Researcher: An arginine stands out on this face of the target: it sits on a helix, in a neighbourhood that also offers acids, a lysine and a greasy patch. The target is the acyl carrier protein of Pseudoteredinibacter isoporae, perhaps one domain of it; such proteins carry growing acyl chains during fatty acid synthesis. The binder is a nanobody.
Target sequence: MGLDTVELVMWVEEEFDISLSDDEASVVLTVGDLAELIANKVNEKHGKRWTYIDPLPAVIDVLVKDYGVKREKISTASRIVDDLGLD
Starting nanobody: QVQLVETGGGLVQPGGSLKLSCAASGSTISSYIMGWYRQAPGKQRELVATMYSRGGTDSEDSVKGRFTISRDNAKNTVYLQMNSLKPEDTAVYYCNALLLRGGLVSYWGQGTQVTVSS

This is the structural model for those sequences.
């Protein structure tokens, strides 16, 4: 994982109050994958009933604001590294 | 603790307009990321527009330029102005309130039906 992806994982852990293992983080490919992982971890730790659509707005916001990704490039199918250019 | 009630749906012809309202009670909407979502029959619910707690807005590409999210804090209400409606916009529209870090809560309204048909 490059610096951008490490920072993104740390942001996720802090913002959603969850823990992601290196193994869990390493299988995330798309924005949709990340949102689904977040929802699953939030459900497990905090007893919520989230699906990927619940954290999605916050994930999009961080990609635009903190990583400079153009909003029009972001969909649930967008690959965080290959399509959006995070290292 | 927040209850959301959507209104304003209905039957409209292609090219027409509707304005949806999401009235919130129990808590102020300014603390939440507010969103409009939609679900067409047989499809998964999808994000349409977002109002961030700091006031920024965003619309998904499929509706960009046609749908505008706004809010009235005095009425504790979020709106979705829908212009240039297409048959593809036919769905149940849901309002959502998301609060991070302060309890990780997500509340949904009951939804309002929008049908675009000639």
């Amino acid at each position: 994982m490059g610096l951008d992806t490490v920072e993104l994982v740390m942001w996720v852990e802090e913002e959603f109050d969850i823990s992601l293992s290196d193994d869990e983080a390493s299988v995330v490919l798309t924005v949709g994958d990340l949102a689904e992982l977040i929802a699953n971890k939030v459900n497990e730790k905090h007893g919520k009933r989230w699906t990927y659509i619940d954290p999605l707005p916050a994930v999009i916001d961080v990609l635009v604001k903190d990583y400079g990704v153009k909003r029009e490039k972001i969909s649930t199918a967008s690959r965080i590294v290959d399509d959006l250019g995070l290292d | 603790q927040v209850q959301l009630v959507e209104t304003g749906g209905g039957l409209v012809q292609p090219g027409g307009s509707l304005k949806l309202s999401c009235a919130a009670s129990g808590s102020t909407i300014s603390s939440y990321i507010m969103g409009w979502y939609r679900q067409a029959p047989g499809k998964q619910r999808e994000l349409v527009a977002t109002m961030y707690s700091r006031g920024g807005t965003d619309s998904e590409d499929s509706v960009k330029g046609r749908f505008t999210i706004s809010r009235d804090n005095a009425k504790n209400t979020v709106y979705l102005q829908m212009n240039s409606l297409k048959p593809e916009d036919t769905a149940v529209y849901y309002c959502n309130a998301l609060l991070l870090r302060g309890g990780l809560v997500s509340y949904w309204g009951q939804g309002t039906q929008v049908t675009v048909s000639s």
That arginine is R71, counting straight along the chain, as for the nanobody. What meets it at the start?

Modeller: Two binder acids, D58 in CDR2 and E60 in the framework, each form a salt bridge with it. Nearby, binder Y52 lies against target D61. Framework residues Y37, R45 and W108 cover target I53, while L47 rests on P57. From CDR3, L98 and S106 reach W50, L100 reaches E15 and F16, and L104 sits on F16 and H46. All of this, poses and rankings alike, comes from a structure prediction model; no assay has measured any of it.

Researcher: Take the starting design as the reference. One variant carries two changes, R54->Q in CDR2 and R101->K in CDR3. R54 sits close to target K65, like charge facing like, and R101 packs against E14 and E15. What happens?

Modeller: The variant comes out ahead in the prediction and becomes the reference. Q54 has no lasting contact with the target, K101 only grazes E15, and the whole pose shifts. I33 now reaches P57 and D61, and Y52 adds P57, while R45 leaves I53, L47 leaves P57 and L98 leaves W50. Removing a positive charge near K65 probably helps, but the two changes came together, so neither can be credited alone.

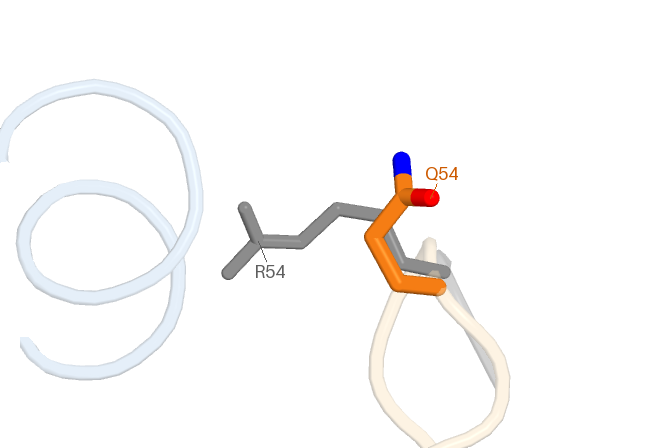
R54->Q, with the old side chain in gray and the new one in orange, the old binder laid onto the new pose; no target residue, which would be blue, is close enough to be drawn. Only one of the repeated predictions is pictured each time, with dashes for its possible hydrogen bonds; the text goes by what most predictions agree on, which may be fewer bonds.

Researcher: Now Y52->N in CDR2 with L100->N in CDR3. In the new reference, Y52 packs on P57, I60, D61 and R71 and hydrogen-bonds to R71. L100 makes only slight contact with E15 and D61.

Modeller: Predicted affinity is far lower, so the reference stays. The model settles on no reliable pose, which leaves no new contacts to read. Asparagine lacks the tyrosine's aromatic ring, a likely loss against P57 and I60, but the pair doesn't show how much each change costs.

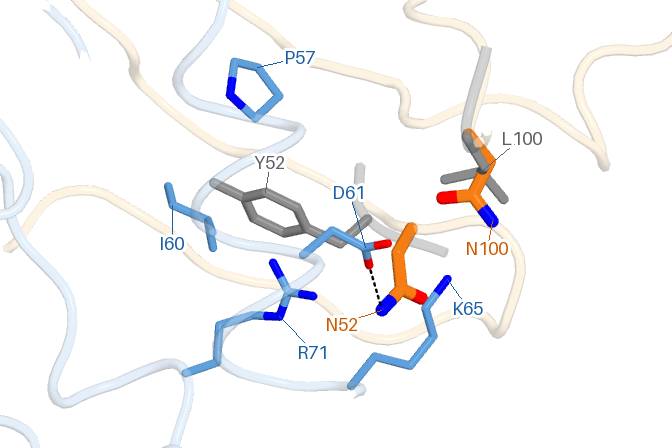
Y52->N and L100->N near target residues P57, I60, D61, K65 and R71.

Researcher: Back to R71. D58, in CDR2, holds a salt bridge with it. What does D58->F do?

Modeller: It is predicted to weaken binding severely, and the reference is unchanged. Again the model finds no pose it trusts. Phenylalanine is uncharged, so it cannot replace the salt bridge, and that is the likeliest reason.

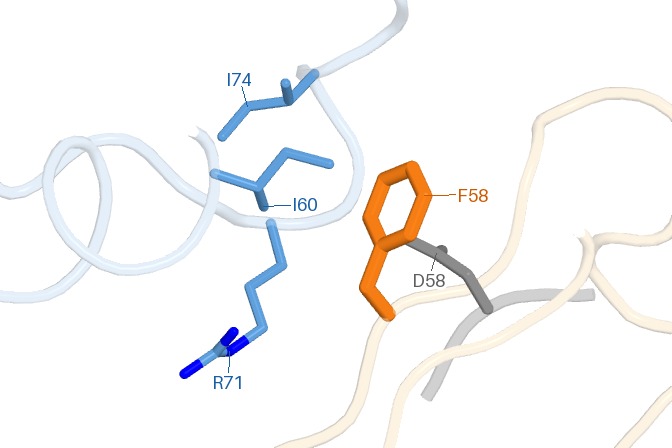
D58->F beside target residues I60, R71 and I74.

Researcher: In CDR1, I33 packs on P57, A58 and D61. Consider I33->P.

Modeller: This variant comes out behind in the prediction, by a plain rather than a large margin, and isn't carried forward. Its pose is not reliable enough to list contacts. Proline is smaller than isoleucine and stiffens the backbone, so it may fill the space over P57 and A58 less well.

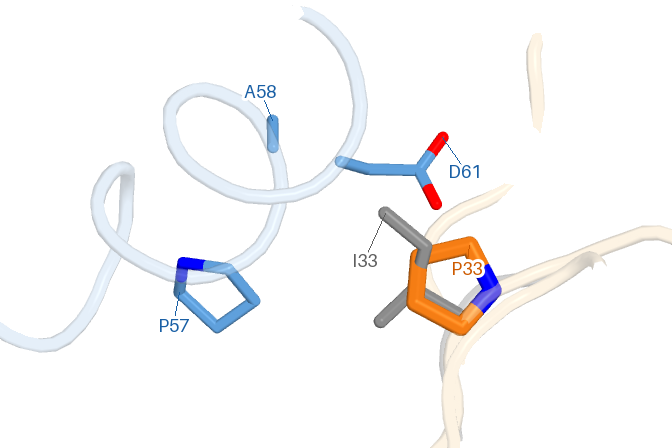
I33->P, laid onto the earlier design's pose, near target residues P57, A58 and D61.

Researcher: Y52 again, this time alone: Y52->R. The tyrosine still packs on P57, I60, D61 and R71, with its hydrogen bond to R71. An arginine could pair with D61, but K65 and R71 are also close by.

Modeller: Predicted affinity is lower, and the reference holds its place. R52 does form a salt bridge with D61, but it also ends up near K65, and the pose moves. Y37 gains P57, R45 regains I53, and binder Q44 hydrogen-bonds to the target's own Y52. In exchange, I33 loses P57 and D61, and the backbone of S53 loses its hydrogen bond to D61. One new salt bridge seems not to make up for the lost ring and the added positive charge.

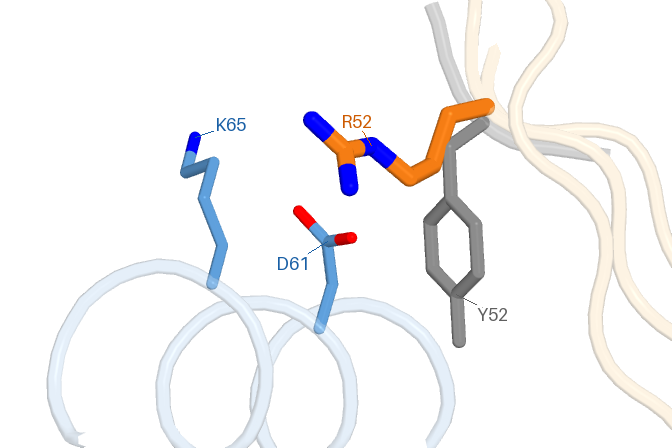
Y52->R near target residues D61 and K65, with the old binder laid onto the new pose.

Researcher: L100->Y puts a larger, aromatic side chain in CDR3. The leucine there makes only light contact with E15 and D61.

Modeller: The variant falls far behind in the prediction, so L100 remains. No dependable pose emerges. The leucine's few contacts don't explain so large a drop; the tyrosine's bulk may be poorly tolerated here, but that is a guess.

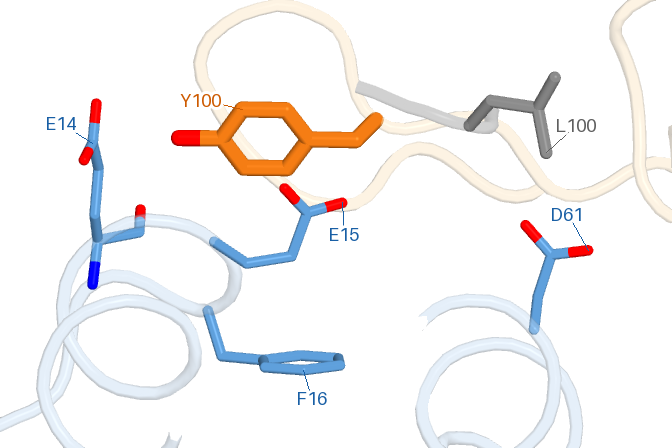
L100->Y, laid onto the earlier design's pose, near target residues E14, E15, F16 and D61.

Researcher: D58->E keeps the negative charge opposite R71 and lengthens the side chain by one carbon. The aspartate's contact is the salt bridge with R71.

Modeller: Binding is predicted to weaken greatly, and D58 stays in the reference. Here too the model gives no confident placement. Since the charge is the same, the extra length is the likely problem: this spot appears to need the shorter acid as well as the negative charge.

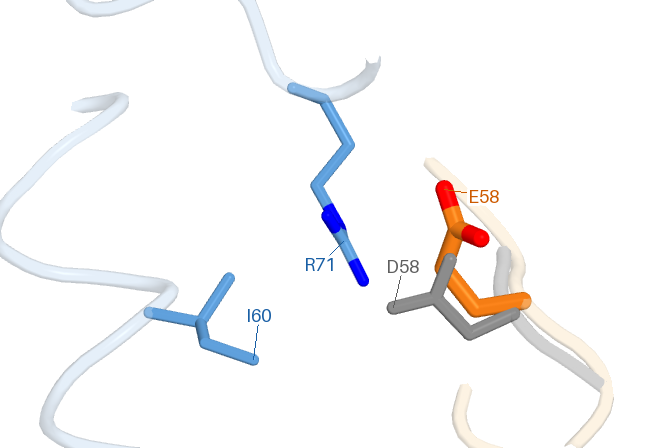
D58->E, laid onto the earlier design's pose, beside target residues I60 and R71.

Researcher: L100->I replaces one greasy side chain with another of the same size but a different shape. As before, L100 only skims E15 and D61.

Modeller: Predicted affinity is higher, and this variant becomes the reference. I100 lightly touches K65 instead, and the backbone of L104 gives up its hydrogen bond to K48. By contact count, little is gained, so the contacts don't account for the improvement.

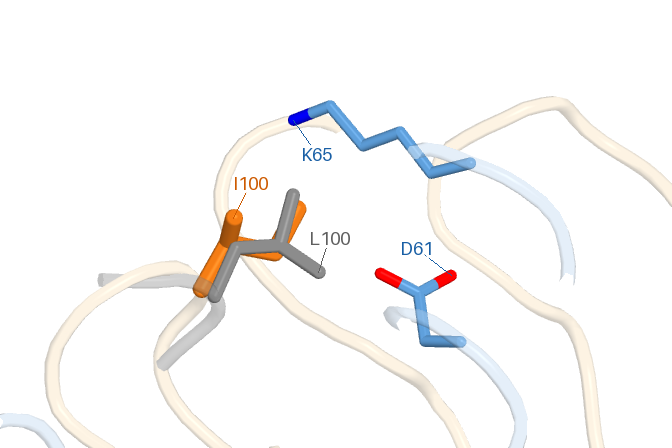
L100->I near target residues D61 and K65.

Researcher: With I100 in place, another pair in CDR3: K101->H and G103->F. K101 makes slight contact with E15, and the backbone of G103 hydrogen-bonds to the same residue.

Modeller: The pair comes out far behind in the prediction and is dropped. Neither new residue has a trustworthy position. A large phenylalanine in place of a glycine may disturb the backbone that reaches E15, but the histidine arrived with it, so the cost cannot be assigned.

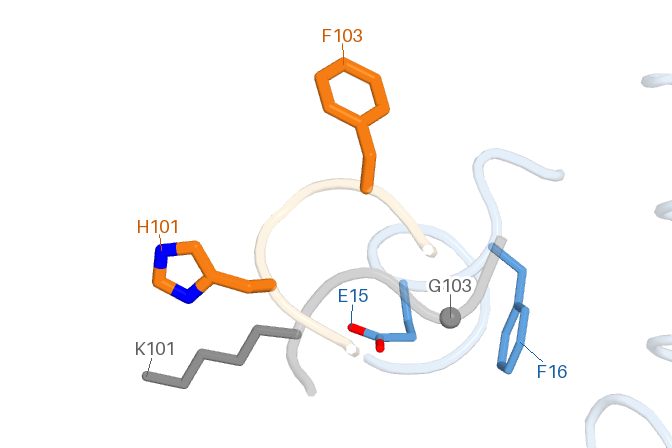
K101->H and G103->F, laid onto the earlier design's pose, near target residues E15 and F16.

Researcher: Next, G56->P in CDR2 together with L104->I in CDR3. G56 just reaches R71. L104 packs on F16, V42, H46, K48 and W50.

Modeller: Predicted affinity is much lower, and both original residues are kept. P56 has no steady contact with the target. I104 keeps F16, V42, H46 and W50 but loses K48. The pose shifts too, taking L47 off I53 and T50 off P57. Proline's stiffness in CDR2 could be involved, but nothing here separates the two changes.

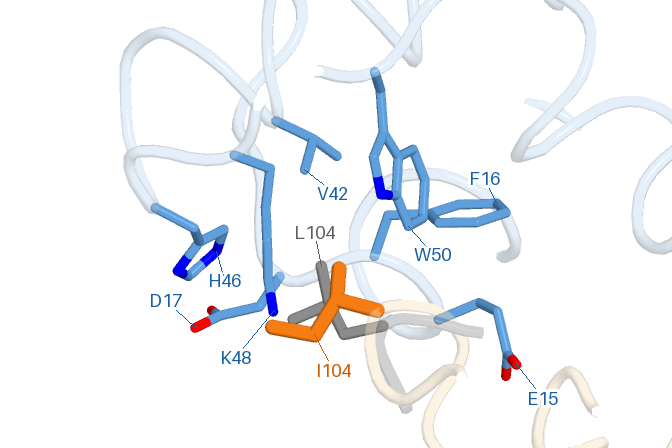
L104->I near target residues E15, F16, D17, V42, H46, K48 and W50.

Researcher: N96, at the start of CDR3, has no steady contact with the target, though D54 lies in the area. What about N96->R?

Modeller: This one is predicted to strengthen binding by a large margin, and it becomes the reference. R96 packs on D54, forms a salt bridge with it and hydrogen-bonds to its backbone. The only contact lost is I33 on A58. The likely reason is simple: a positive side chain now meets an acid that N96 left unused.

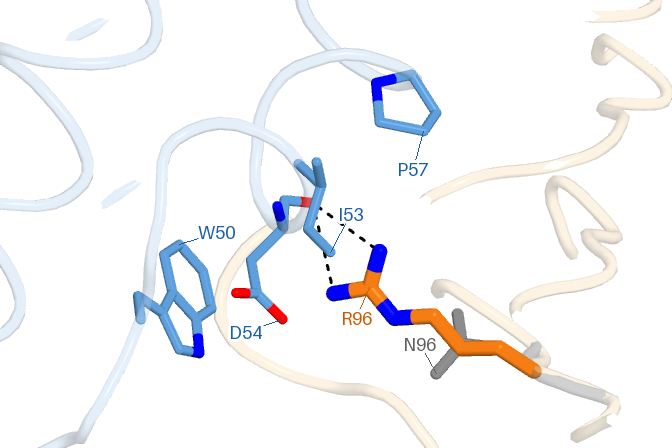
N96->R near target residues W50, I53, D54 and P57.

Researcher: With R96 carried forward, turn to S53 in CDR2. It hydrogen-bonds to D61 through both its backbone and its side chain. S53->T keeps the hydroxyl and adds a methyl group.

Modeller: The variant comes out behind in the prediction, so the serine stays. T53 hardly meets D61, both hydrogen bonds are gone, and neighbouring Q54 no longer packs on K65. The added methyl group is probably enough to upset a close fit.

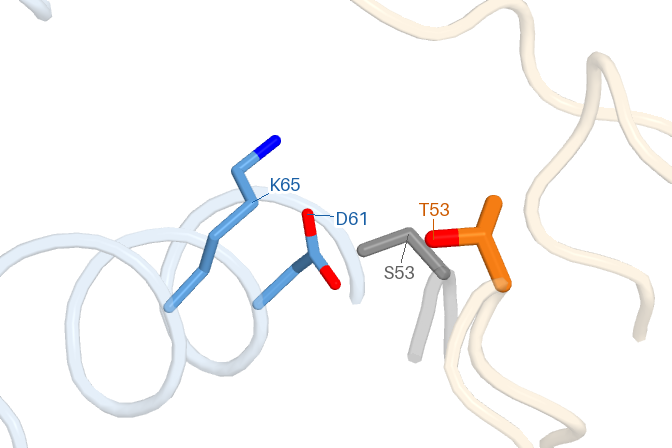
S53->T near target residues D61 and K65.

Researcher: Q54 now packs on K65. What follows from Q54->H?

Modeller: Predicted affinity is lower, and Q54 remains in the reference. H54 turns up on D61 and V64 instead of K65. Elsewhere, I33 regains A58 and R45 forms a salt bridge with D54, while L98 leaves A58. With gains and losses this mixed, the contacts give no clear reason for the drop.

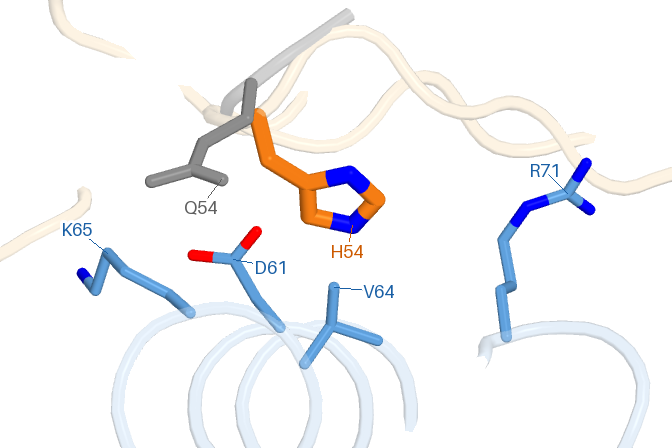
Q54->H near target residues D61, V64, K65 and R71.

Researcher: L98, in CDR3, packs on A58. L98->Y would add an aromatic ring and a hydroxyl.

Modeller: The prediction puts it level with the reference, which therefore stays as it is. Y98 keeps A58 and gains a hydrogen bond to E15. I33 also picks up A58, and I100 packs on E15 and A58. Against that, R96 loses its salt bridge with D54, and the backbones of G102 and G103 lose their hydrogen bonds to E15. The new contacts and the lost ones may roughly cancel.

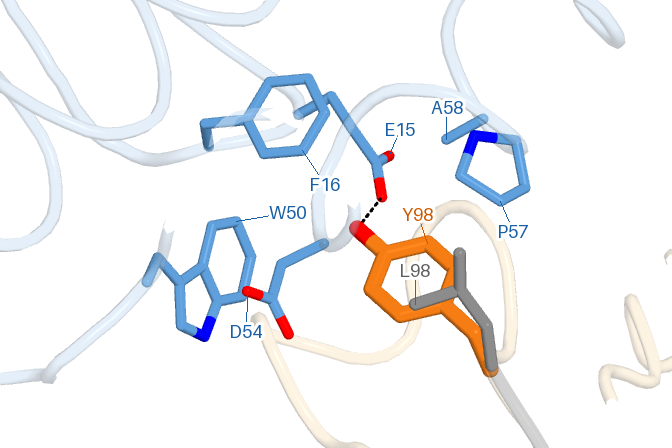
L98->Y near target residues E15, F16, W50, D54, P57 and A58.

Researcher: R96->V tests position 96 with a greasy side chain. The arginine has its salt bridge and packing with D54, plus the hydrogen bond to that residue's backbone.

Modeller: Binding is predicted to be far weaker, and R96 is retained. V96 has no lasting contact with the target. R45 does form a salt bridge with D54, but it leaves I53 to do so. Valine has no charge to offer D54, which fits the size of the loss.

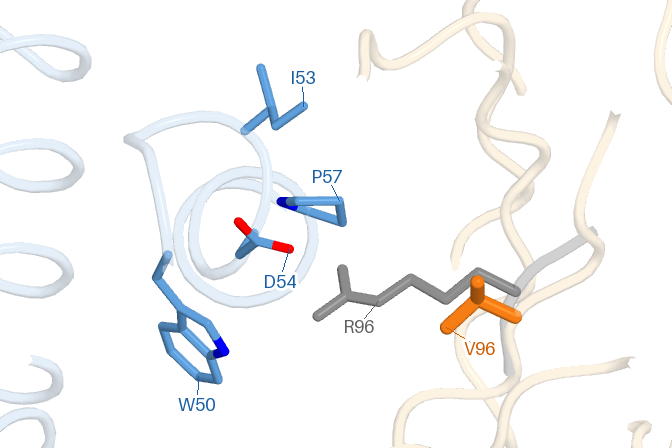
R96->V near target residues W50, I53, D54 and P57.

Researcher: S53->K places a long, positive side chain where the serine hydrogen-bonds to D61, an acid.

Modeller: The variant trails far behind the reference in the prediction and goes no further. Despite the opposite charge, K53 finds no steady contact with the target. Q54 loses K65, D58 loses its salt bridge with R71, and L98 loses A58. The lysine is probably too large for a place that suits serine, and K65 and R71 make extra positive charge less welcome.

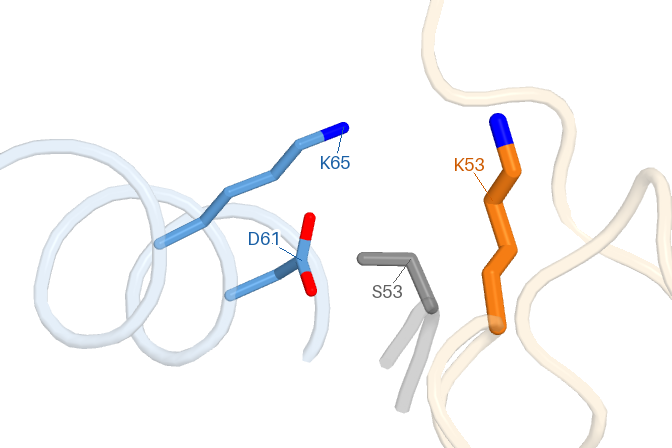
S53->K near target residues D61 and K65.

Researcher: Y52->K also brings a positive charge, but at the tyrosine that packs on P57, I60, D61 and R71 and hydrogen-bonds to R71.

Modeller: Predicted affinity is much lower, and the tyrosine stays. No reliable pose comes back. Lysine has no aromatic ring and adds positive charge near R71, so the likely reason matches the one for Y52->R.

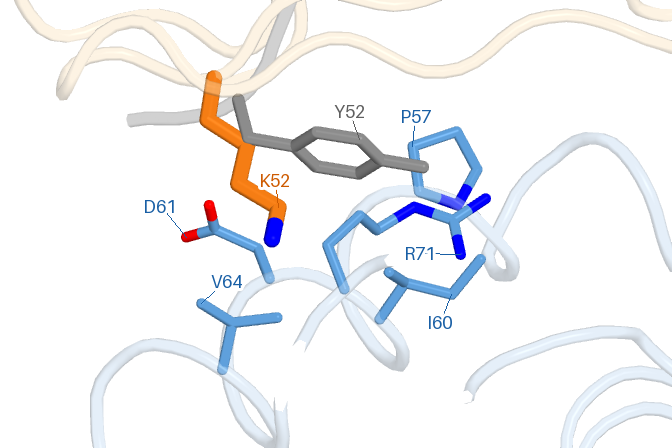
Y52->K, laid onto the earlier design's pose, near target residues P57, I60, D61, V64 and R71.

Researcher: Q54->E would set a negative charge near K65, where the glutamine now packs.

Modeller: There is no real difference in predicted affinity, and the reference keeps Q54. E54 only brushes K65, and Y52 loses its hydrogen bond to R71. Opposite charge should suit K65, but so light a contact probably gains little.

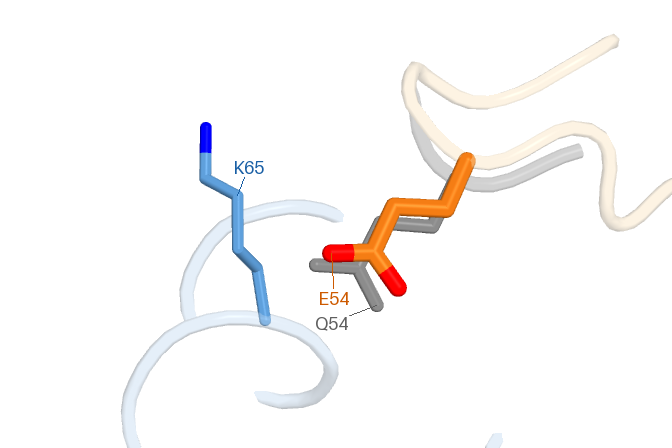
Q54->E near target residue K65.

Researcher: A further pair: Y52->W in CDR2 and L104->V in CDR3. The tyrosine has the contacts already described, and L104 packs on F16, V42 and H46.

Modeller: This variant is predicted to bind far more weakly, so neither change is kept. The model offers no confident pose. Tryptophan is aromatic but larger, and valine is smaller than leucine; either could spoil the fit, and the pair cannot show which does.

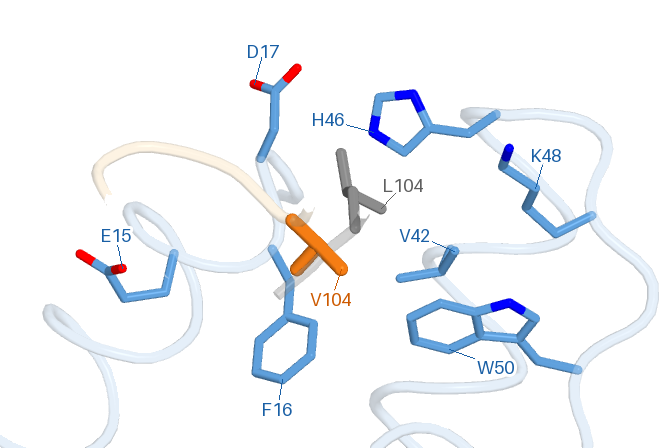
L104->V near target residues E15, F16, D17, V42, H46, K48 and W50.

Researcher: Which design stands at the end, and how does it compare with the start?

Modeller: The reference that holds Q54, K101, I100 and R96 is the overall best, and its predicted affinity is far higher than the starting design's. The model is confident of its interface.
Final nanobody: QVQLVETGGGLVQPGGSLKLSCAASGSTISSYIMGWYRQAPGKQRELVATMYSQGGTDSEDSVKGRFTISRDNAKNTVYLQMNSLKPEDTAVYYCRALLIKGGLVSYWGQGTQVTVSS

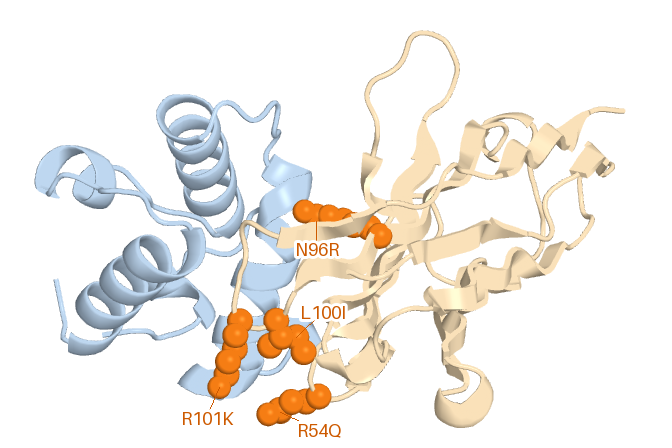
The whole final complex, target in pale blue and binder in pale orange, with the side chains that differ from the start as orange spheres.

Researcher: What does this target ask of a binder, then?

Modeller: The predictions favor matching its charges precisely. R71 calls for an aspartate at 58: the longer glutamate and the uncharged phenylalanine both fall far behind. D54 calls for a positive side chain at 96, where arginine far outranks both asparagine and valine.

Between those charges, Y52 covers P57, I60, D61 and R71. Arginine and lysine are both predicted to be worse there, so positive charge is best avoided. Asparagine and tryptophan also appear in poor variants, but each came with a second change. At 53, a small serine suits D61; threonine is worse and lysine much worse. At 54, near K65, glutamine and glutamate rank level and histidine lower. The starting arginine also looks unfavorable, though it was replaced together with R101.

Researcher: And the greasy contacts?

Modeller: Isoleucine at 33, over P57 and D61, is favored over proline. At 100, isoleucine beats leucine and tyrosine is far worse, for reasons the contacts leave open. Position 98, on A58, accepts leucine or tyrosine equally. L104 sits on F16, V42 and H46, and both variants that altered it fare badly, but always with a partner change, so keeping leucine is the cautious choice rather than a proven need.

The backbones of G102 and G103 hydrogen-bond to E15, which argues for caution with bulk there, although G103->F was never tried alone. Framework residues Y37, R45 and L47 pack on I53 in the final design and were not varied, so the predictions show their contacts but not what replacing them would cost.